A minibinder against phosphinothricin N-acetyltransferase

How can a small helical protein grip a surface where greasy leucines lie among polar and positively charged side chains? Covering hydrocarbon is favorable, but stripping water from a charge is costly unless a partner replaces it. This was the problem posed to a 63-residue minibinder by a largely helical site on bacterial phosphinothricin N-acetyltransferase.

The target sequence: MSITIQNAKEVDLPQLLAIYAPYVEKTAISFEYQAPNLQEFSQRWQSISQTYPYLVAKQDDHILGYAYASPFHPREAYQWLAEITIYLAPHAQGKGIGRLLYQNLGTCLKAQGIVTVLACIATTEHPDDYLTNKSLDFHKHLGFKEIGHFKKSGYKFGHWYDMKWLEKDLAKKSDQPQPIKKFRESKLFQGL

The starting binder: DSYMDRLIRKARAAGQRMAADPGSDANFDDYEAAVQEAEDYIRENGTPEQLEDFYVQFLANFQ

Folding the sequences together gives this model.
């Protein structure tokens, strides 16, 4: 069975929310307290998709996971950095799906002119029923390096959790970088 | 064929091996290295259009 990477479409959003909501409701991986409804989730997807890739991994008709990029910071001097986010369906974990999503996301971002990606990850020194360091280990395995540690920065489920920023370079930094391009205006968008 | 063509062909072969076994660390490392080598060469010696065409080839479409 082949796995395909595609642009997220509006018809996909109910399945994407079904993947995301348990991370909100049952874990500290997301610091949201309440999962968004479909309308709110759709507005987030529309806003992100105007400029950045928003990708899904599919096998047959099942969505295995999704990943997207967003601005690291609104100031123009930061435009060549992006924050990236990934969520996998439980049955897709540990099978290389996250690596495939991030690989395709990275290719799309490089084509836009993005040179560095950042991931913001909840972590803990004391794993519990709501959080382990699996996401941290996953990102480190893919070559991300820890660049910041915010101790006891998120409160959820009666516990303080840490947050770490991880960084990975995608491309060499030019002396004269061109402004980034919108992803949906690229040939790569049309190829997904 | 050109050296650029050989680098692109090497990266494509690595991508096919990675797609066949997405959980393989060795195949993933080979793919990233081959892609980076081809990309660096195209940036130095190719055109912006050749670089964009390279990126289109290396979207993970494993159908």
């Amino acid at each position: 069975m082949s796995i395909t990477i595609q642009n997220a479409k509006e018809v996909d959003l109910p399945q994407l929310l079904a993947i995301y909501a348990p991370y909100v409701e049952k874990t500290a991986i997301s610091f949201e307290y309440q999962a968004p409804n479909l309308q709110e989730f759709s507005q987030r997807w529309q806003s992100i998709s105007q400029t950045y890739p928003y990708l899904v991994a599919k096998q047959d008709d099942h969505i295995l996971g999704y990943a997207y990029a967003s601005p690291f910071h609104p100031r123009e001097a930061y435009q060549w950095l992006a924050e990236i986010t990934i969520y996998l369906a439980p049955h897709a974990q540990g099978k290389g799906i996250g690596r495939l999503l991030y690989q395709n996301l990275g290719t799309c971002l490089k084509a836009q002119g993005i040179v560095t990606v950042l991931a913001c990850i909840a972590t803990t020194e004391h794993p519990d029923d709501y959080l382990t360091n699996k996401s941290l280990d996953f990102h480190k395995h893919l070559g991300f390096k820890e660049i910041g540690h915010f101790k006891k920065s998120g409160y959820k489920f009666g516990h303080w959790y840490d947050m770490k920023w991880l960084e990975k370079d995608l491309a060499k930094k030019s002396d004269q970088p061109q402004p980034i391009k919108k992803f949906r205006e690229s040939k790569l968008f049309q190829g997904l | 064929d050109s050296y650029m063509d050989r680098l692109i062909r090497k990266a494509r072969a690595a991508g096919q091996r990675m797609a066949a076994d997405p959980g393989s660390d060795a195949n993933f490392d080979d793919y990233e290295a081959a892609v980076q080598e081809a990309e660096d060469y195209i940036r130095e010696n190719g055109t912006p259009e050749q670089l964009e065409d390279f990126y289109v080839q290396f979207l993970a479409n494993f159908q």

Every structure and every shift in binding described here was computed, and none was measured. Each design made one change to the incumbent, the best binder up to that point.

The first change was Phe62Tyr, in the binder's third helix, where the phenylalanine rested against target Leu100. The design was predicted to perform much like the incumbent. Tyrosine kept that contact, suggesting that the ring served as before and the hydroxyl added little.

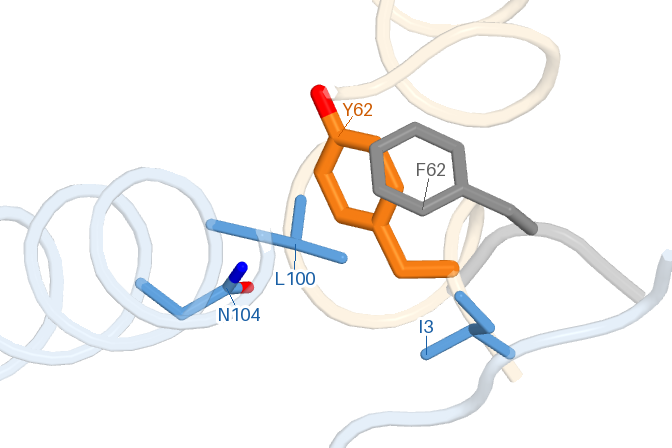
Phe62Tyr near target Ile3, Leu100 and Asn104, with the old side chain gray, the new one orange and target residues blue. Only one of the repeated predictions is pictured each time, with dashes for its possible hydrogen bonds; the text counts only contacts that most of the models share.

Tyr31Lys replaced a ring in the second helix that lay against target Gln103. In the model, this binder stuck about as well as the incumbent. Lysine only grazed Gln103, while binder Glu49 and Glu52 gained salt bridges elsewhere, perhaps offsetting the loss.

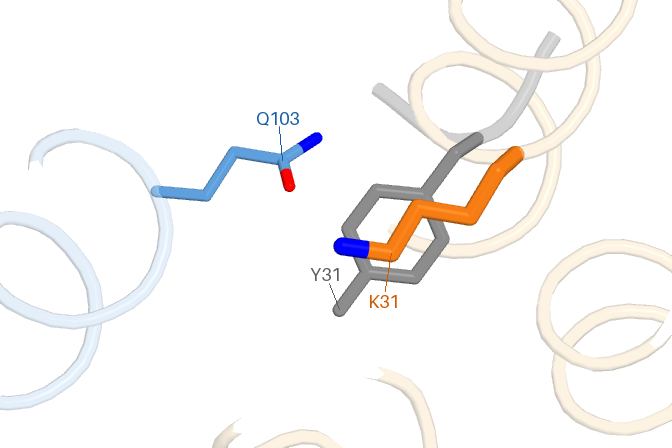
Tyr31Lys beside target Gln103.

Tyr55Thr altered a third-helix residue that touched target Thr107, Lys110, Ala111 and Leu188. The predicted effect was weaker binding. No reliable pose emerged, so the new contacts were unknown, but threonine was plausibly too short to span the patch the ring had covered.

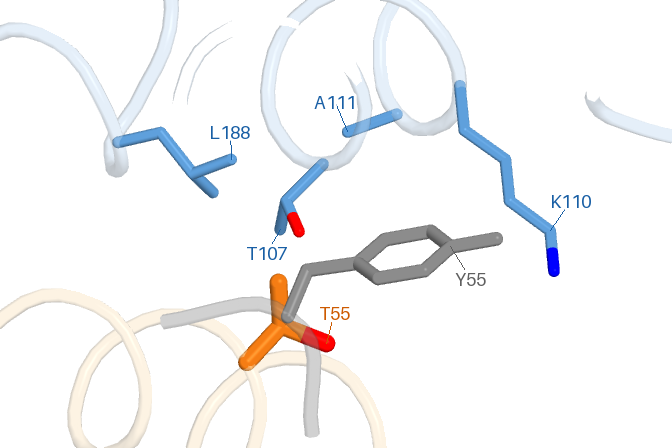
Tyr55Thr with target Thr107, Lys110, Ala111 and Leu188.

Glu39Val changed a second-helix glutamate that lay along target Lys110 and paired with its charge. The modelled complex appeared about as stable as the incumbent's. Valine made no lasting contact, so that salt bridge seemed dispensable, although contacts also shifted elsewhere.

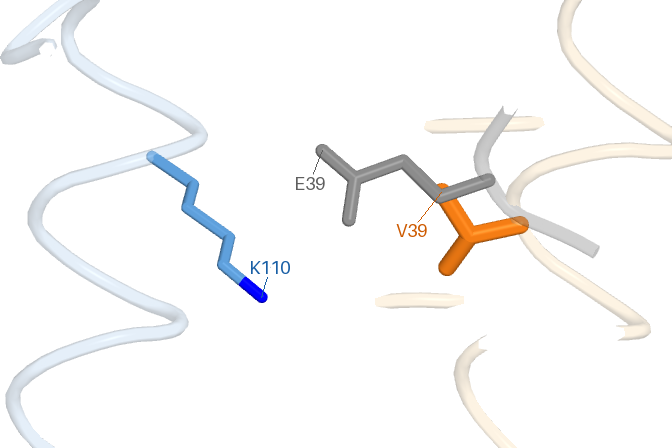
Glu39Val near target Lys110.

Met18Val came in the first helix, where methionine leaned on target Gln103. This binder ranked far above the incumbent in predicted binding, and the change was carried forward. Valine itself merely brushed target Leu100. Elsewhere, binder Phe28 gained contact with Leu100, and binder Asp29 and Glu32 formed salt bridges to target Arg99, which lost its hydrogen bonds to the backbone of binder Pro22 and Gly23. The shorter side chain may have let the second helix settle more favorably against the target.

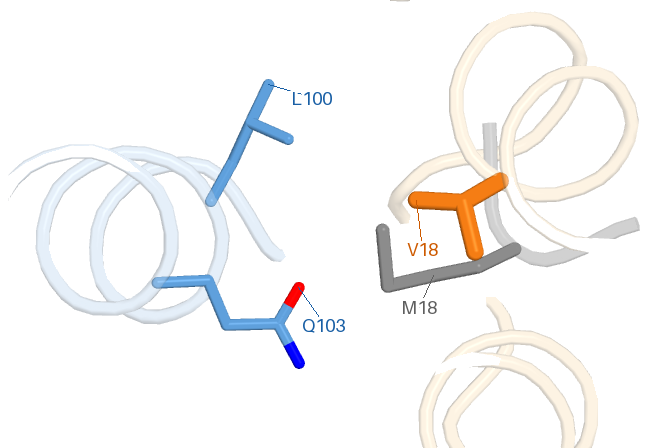
Met18Val with target Leu100 and Gln103.

Phe28Asp put an acid in the second helix, where the ring had covered target Arg99, Leu100 and Gln103. The design was predicted to underperform the incumbent by a wide margin. Aspartate paired with Arg99 but left the other two residues, and binder Asp25 lost its links to target Arg99 and His141. A new charge pair was apparently a poor exchange for nonpolar packing and those neighboring bonds.

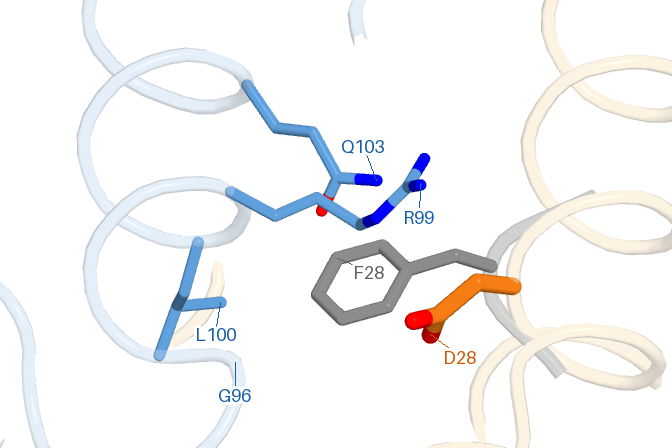
Phe28Asp among target Gly96, Arg99, Leu100 and Gln103.

Glu49Arg reversed a third-helix charge that had only a glancing contact with target Lys187. The binder bearing it was expected to stick far worse than the incumbent. Arginine found no steady partner. Repulsion near the lysine may have contributed, since charges act at a distance, but the contacts alone did not explain so large a drop.

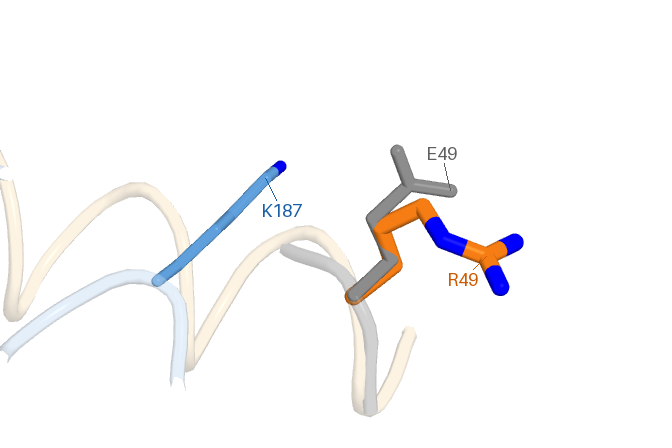
Glu49Arg near target Lys187.

Asp29Pro replaced one of the second-helix acids paired with target Arg99. The computed effect was much weaker binding. Proline made no stable contact, and binder Asp25 and Glu32 lost their bridges to Arg99 as well. Lacking a backbone amide hydrogen, proline may have distorted the helix that presented all these acids.

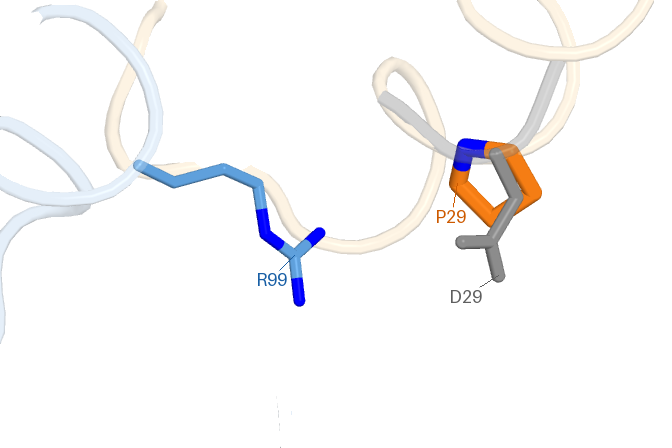
Asp29Pro beside target Arg99.

Phe28Tyr added a hydroxyl to the binder ring lying on target Arg99, Leu100 and Gln103. The modelled complex appeared less stable than the incumbent's. Tyrosine kept Arg99 and Gln103 but lost Leu100, and binder Asp29 and Glu32 parted from Arg99. Both replacements at this position thus gave up the leucine and disturbed nearby acids, suggesting a preference for a wholly nonpolar ring.

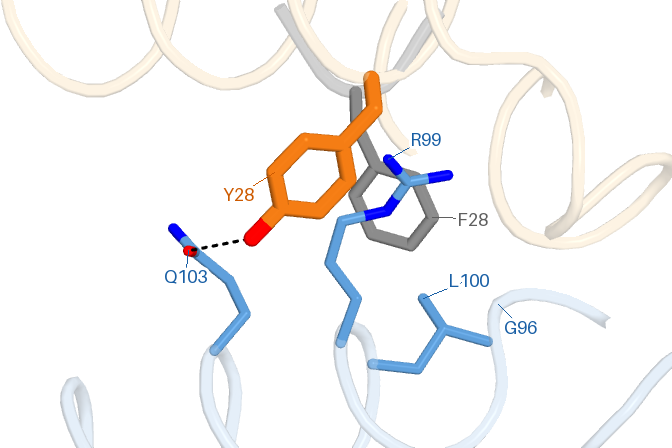
Phe28Tyr among target Gly96, Arg99, Leu100 and Gln103.

Leu59Phe enlarged a third-helix side chain nestled among target Asn104, Thr107, Cys108, Leu188 and Leu192. The prediction ranked this binder far below the incumbent. Phenylalanine retained all those neighbors except Thr107. Both side chains are hydrophobic, so shape was the likely difficulty, with a flat ring fitting poorly where a branched chain had sat.

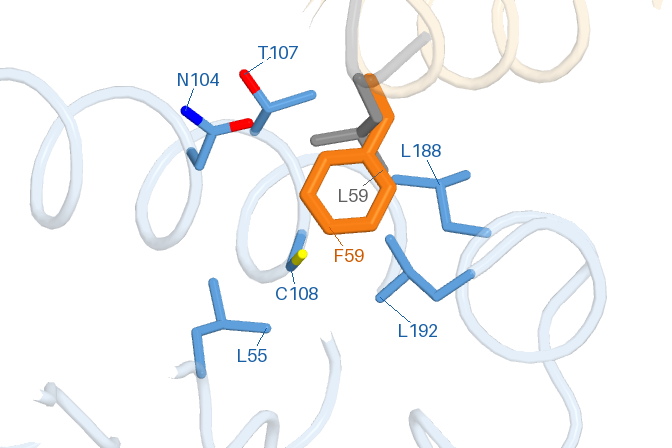
Leu59Phe amid target Asn104, Thr107, Cys108, Leu188 and Leu192.

Gly23Tyr fell in the loop between the first two helices, where glycine skimmed target Lys95 and Gly96. The design was predicted to perform much worse than the incumbent. Tyrosine lay against Lys95, while binder Phe28 lost touch with target Gln103. The loop may have needed glycine's small size or its unusual backbone freedom.

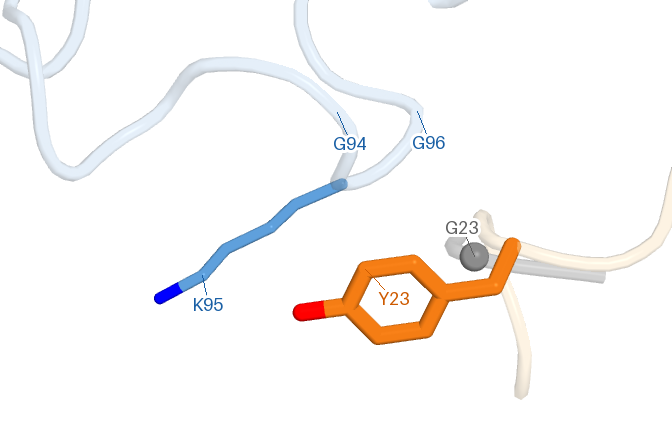
Gly23Tyr near target Gly94, Lys95 and Gly96.

Pro22Val changed the adjacent loop residue, which lightly touched target Ile3, Lys95 and Gly96. This binder was predicted to stick better than the incumbent and took its place. Valine settled against target Gly96 and Leu100, probably giving the loop a closer nonpolar fit at the start of the target helix.

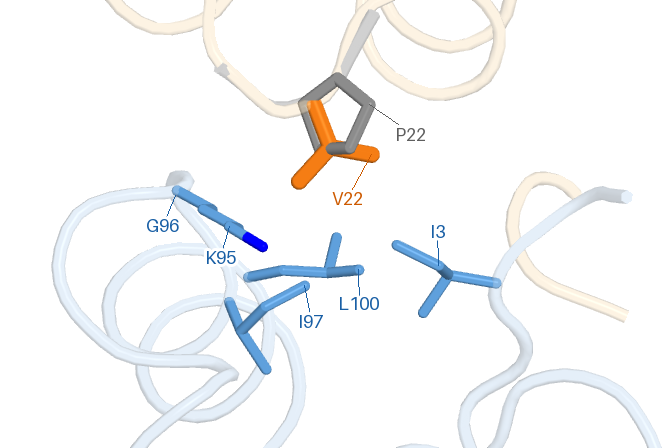
Pro22Val with target Ile3, Lys95, Gly96 and Leu100.

Asp25Met replaced a second-helix acid that formed a salt bridge with target Arg99 and a hydrogen bond with target His141. The expected effect was weaker binding. Methionine made only faint contact with either, presumably because a neutral thioether could not stand in for a carboxylate.

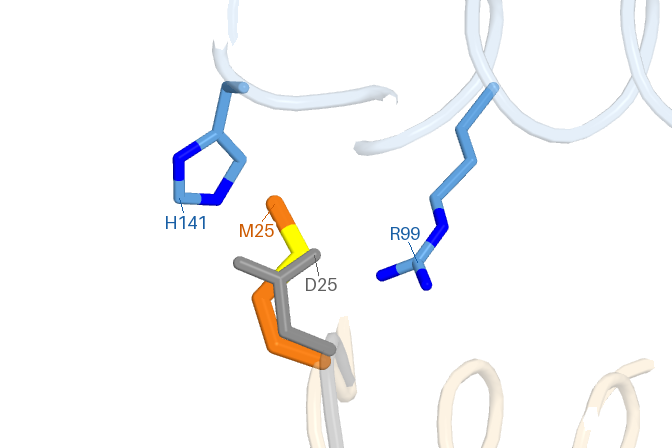
Asp25Met beside target Arg99 and His141.

Phe58Leu exchanged a third-helix ring that rested on target Gln103 and Thr107. The modelled complex appeared more stable than the incumbent's, and the change was kept. Leucine scarcely reached Thr107, so the contacts did not account for the gain. The smaller residue may have eased crowding.

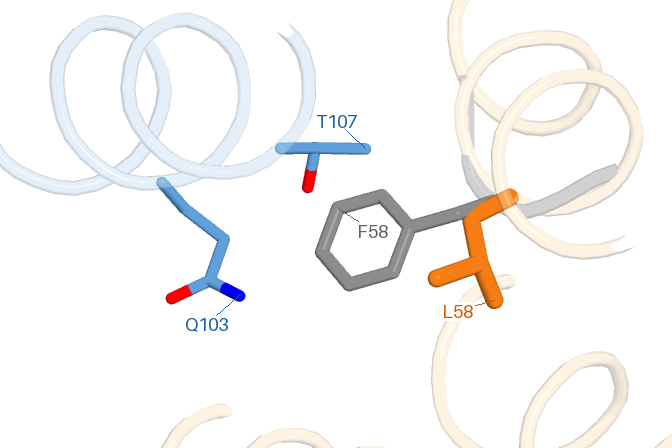
Phe58Leu near target Gln103 and Thr107.

Asp53Lys reversed a third-helix charge paired with target Lys187. In predicted binding, the design ranked alongside the incumbent, which stayed. The new lysine had no consistent partner, and binder Glu49 also lost its bridge to Lys187. These charge pairs apparently contributed little, which made simple repulsion a less convincing account of Glu49Arg.

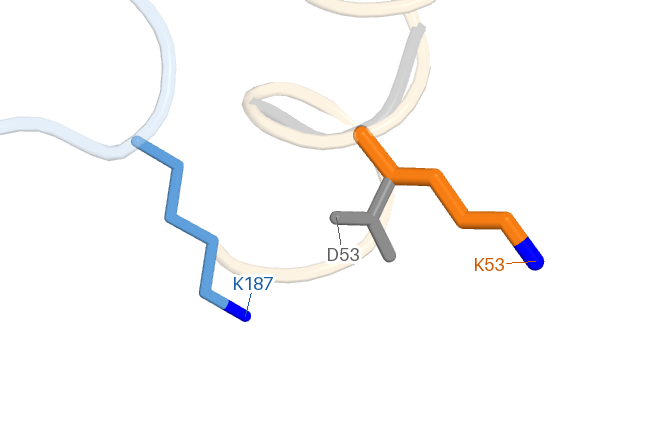
Asp53Lys beside target Lys187.

Val22Leu lengthened the loop valine, which in this incumbent only brushed target Ile3, Lys95, Gly96 and Leu100. The design was predicted to perform like the incumbent, so valine remained. Leucine made fuller contact with Ile3, Gly96 and Leu100, but either branched hydrocarbon seemed sufficient here.

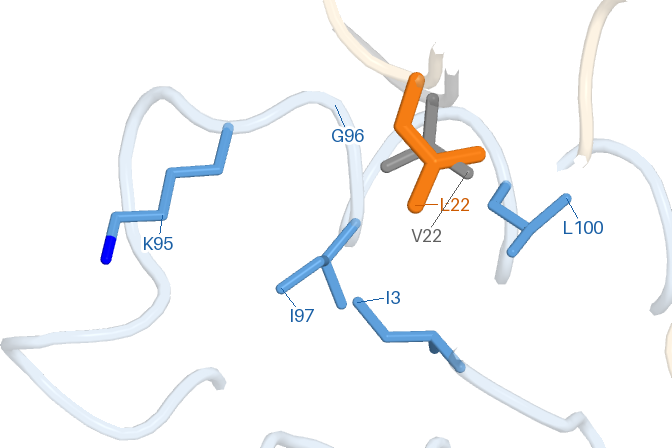
Val22Leu with target Ile3, Lys95, Gly96 and Leu100.

The best design overall combined Met18Val, Pro22Val and Phe58Leu. Its interface was modelled with confidence, and its predicted binding was far better than that of the start.

Its sequence: DSYMDRLIRKARAAGQRVAADVGSDANFDDYEAAVQEAEDYIRENGTPEQLEDFYVQLLANFQ

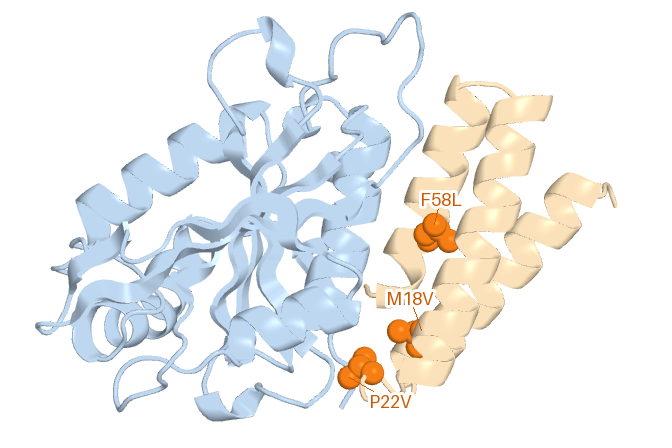
The final complex, with the target pale blue, the binder pale orange and the side chains changed by Met18Val, Pro22Val and Phe58Leu as orange spheres.

What, then, did this target want? The predictions favored well-fitted packing residues flanked by acids. On the binder's third helix, that meant a large ring at Tyr55 and a branched aliphatic chain at Leu59, both against target Thr107 and Leu188. On the second helix, it meant nonpolar Phe28 over target Leu100, with binder Asp25, Asp29 and Glu32 gathered around target Arg99. Nearby, the binder did better with the smaller Val18 and Leu58, with valine or leucine at position 22, and with glycine retained at 23.

The predictions tolerated the changes tried at binder positions 31, 39, 53 and 62. They argued against added polarity at 28, loss of the acid at 25, proline at 29, arginine at 49, a short side chain at 55, and a bulky ring at either 23 or 59.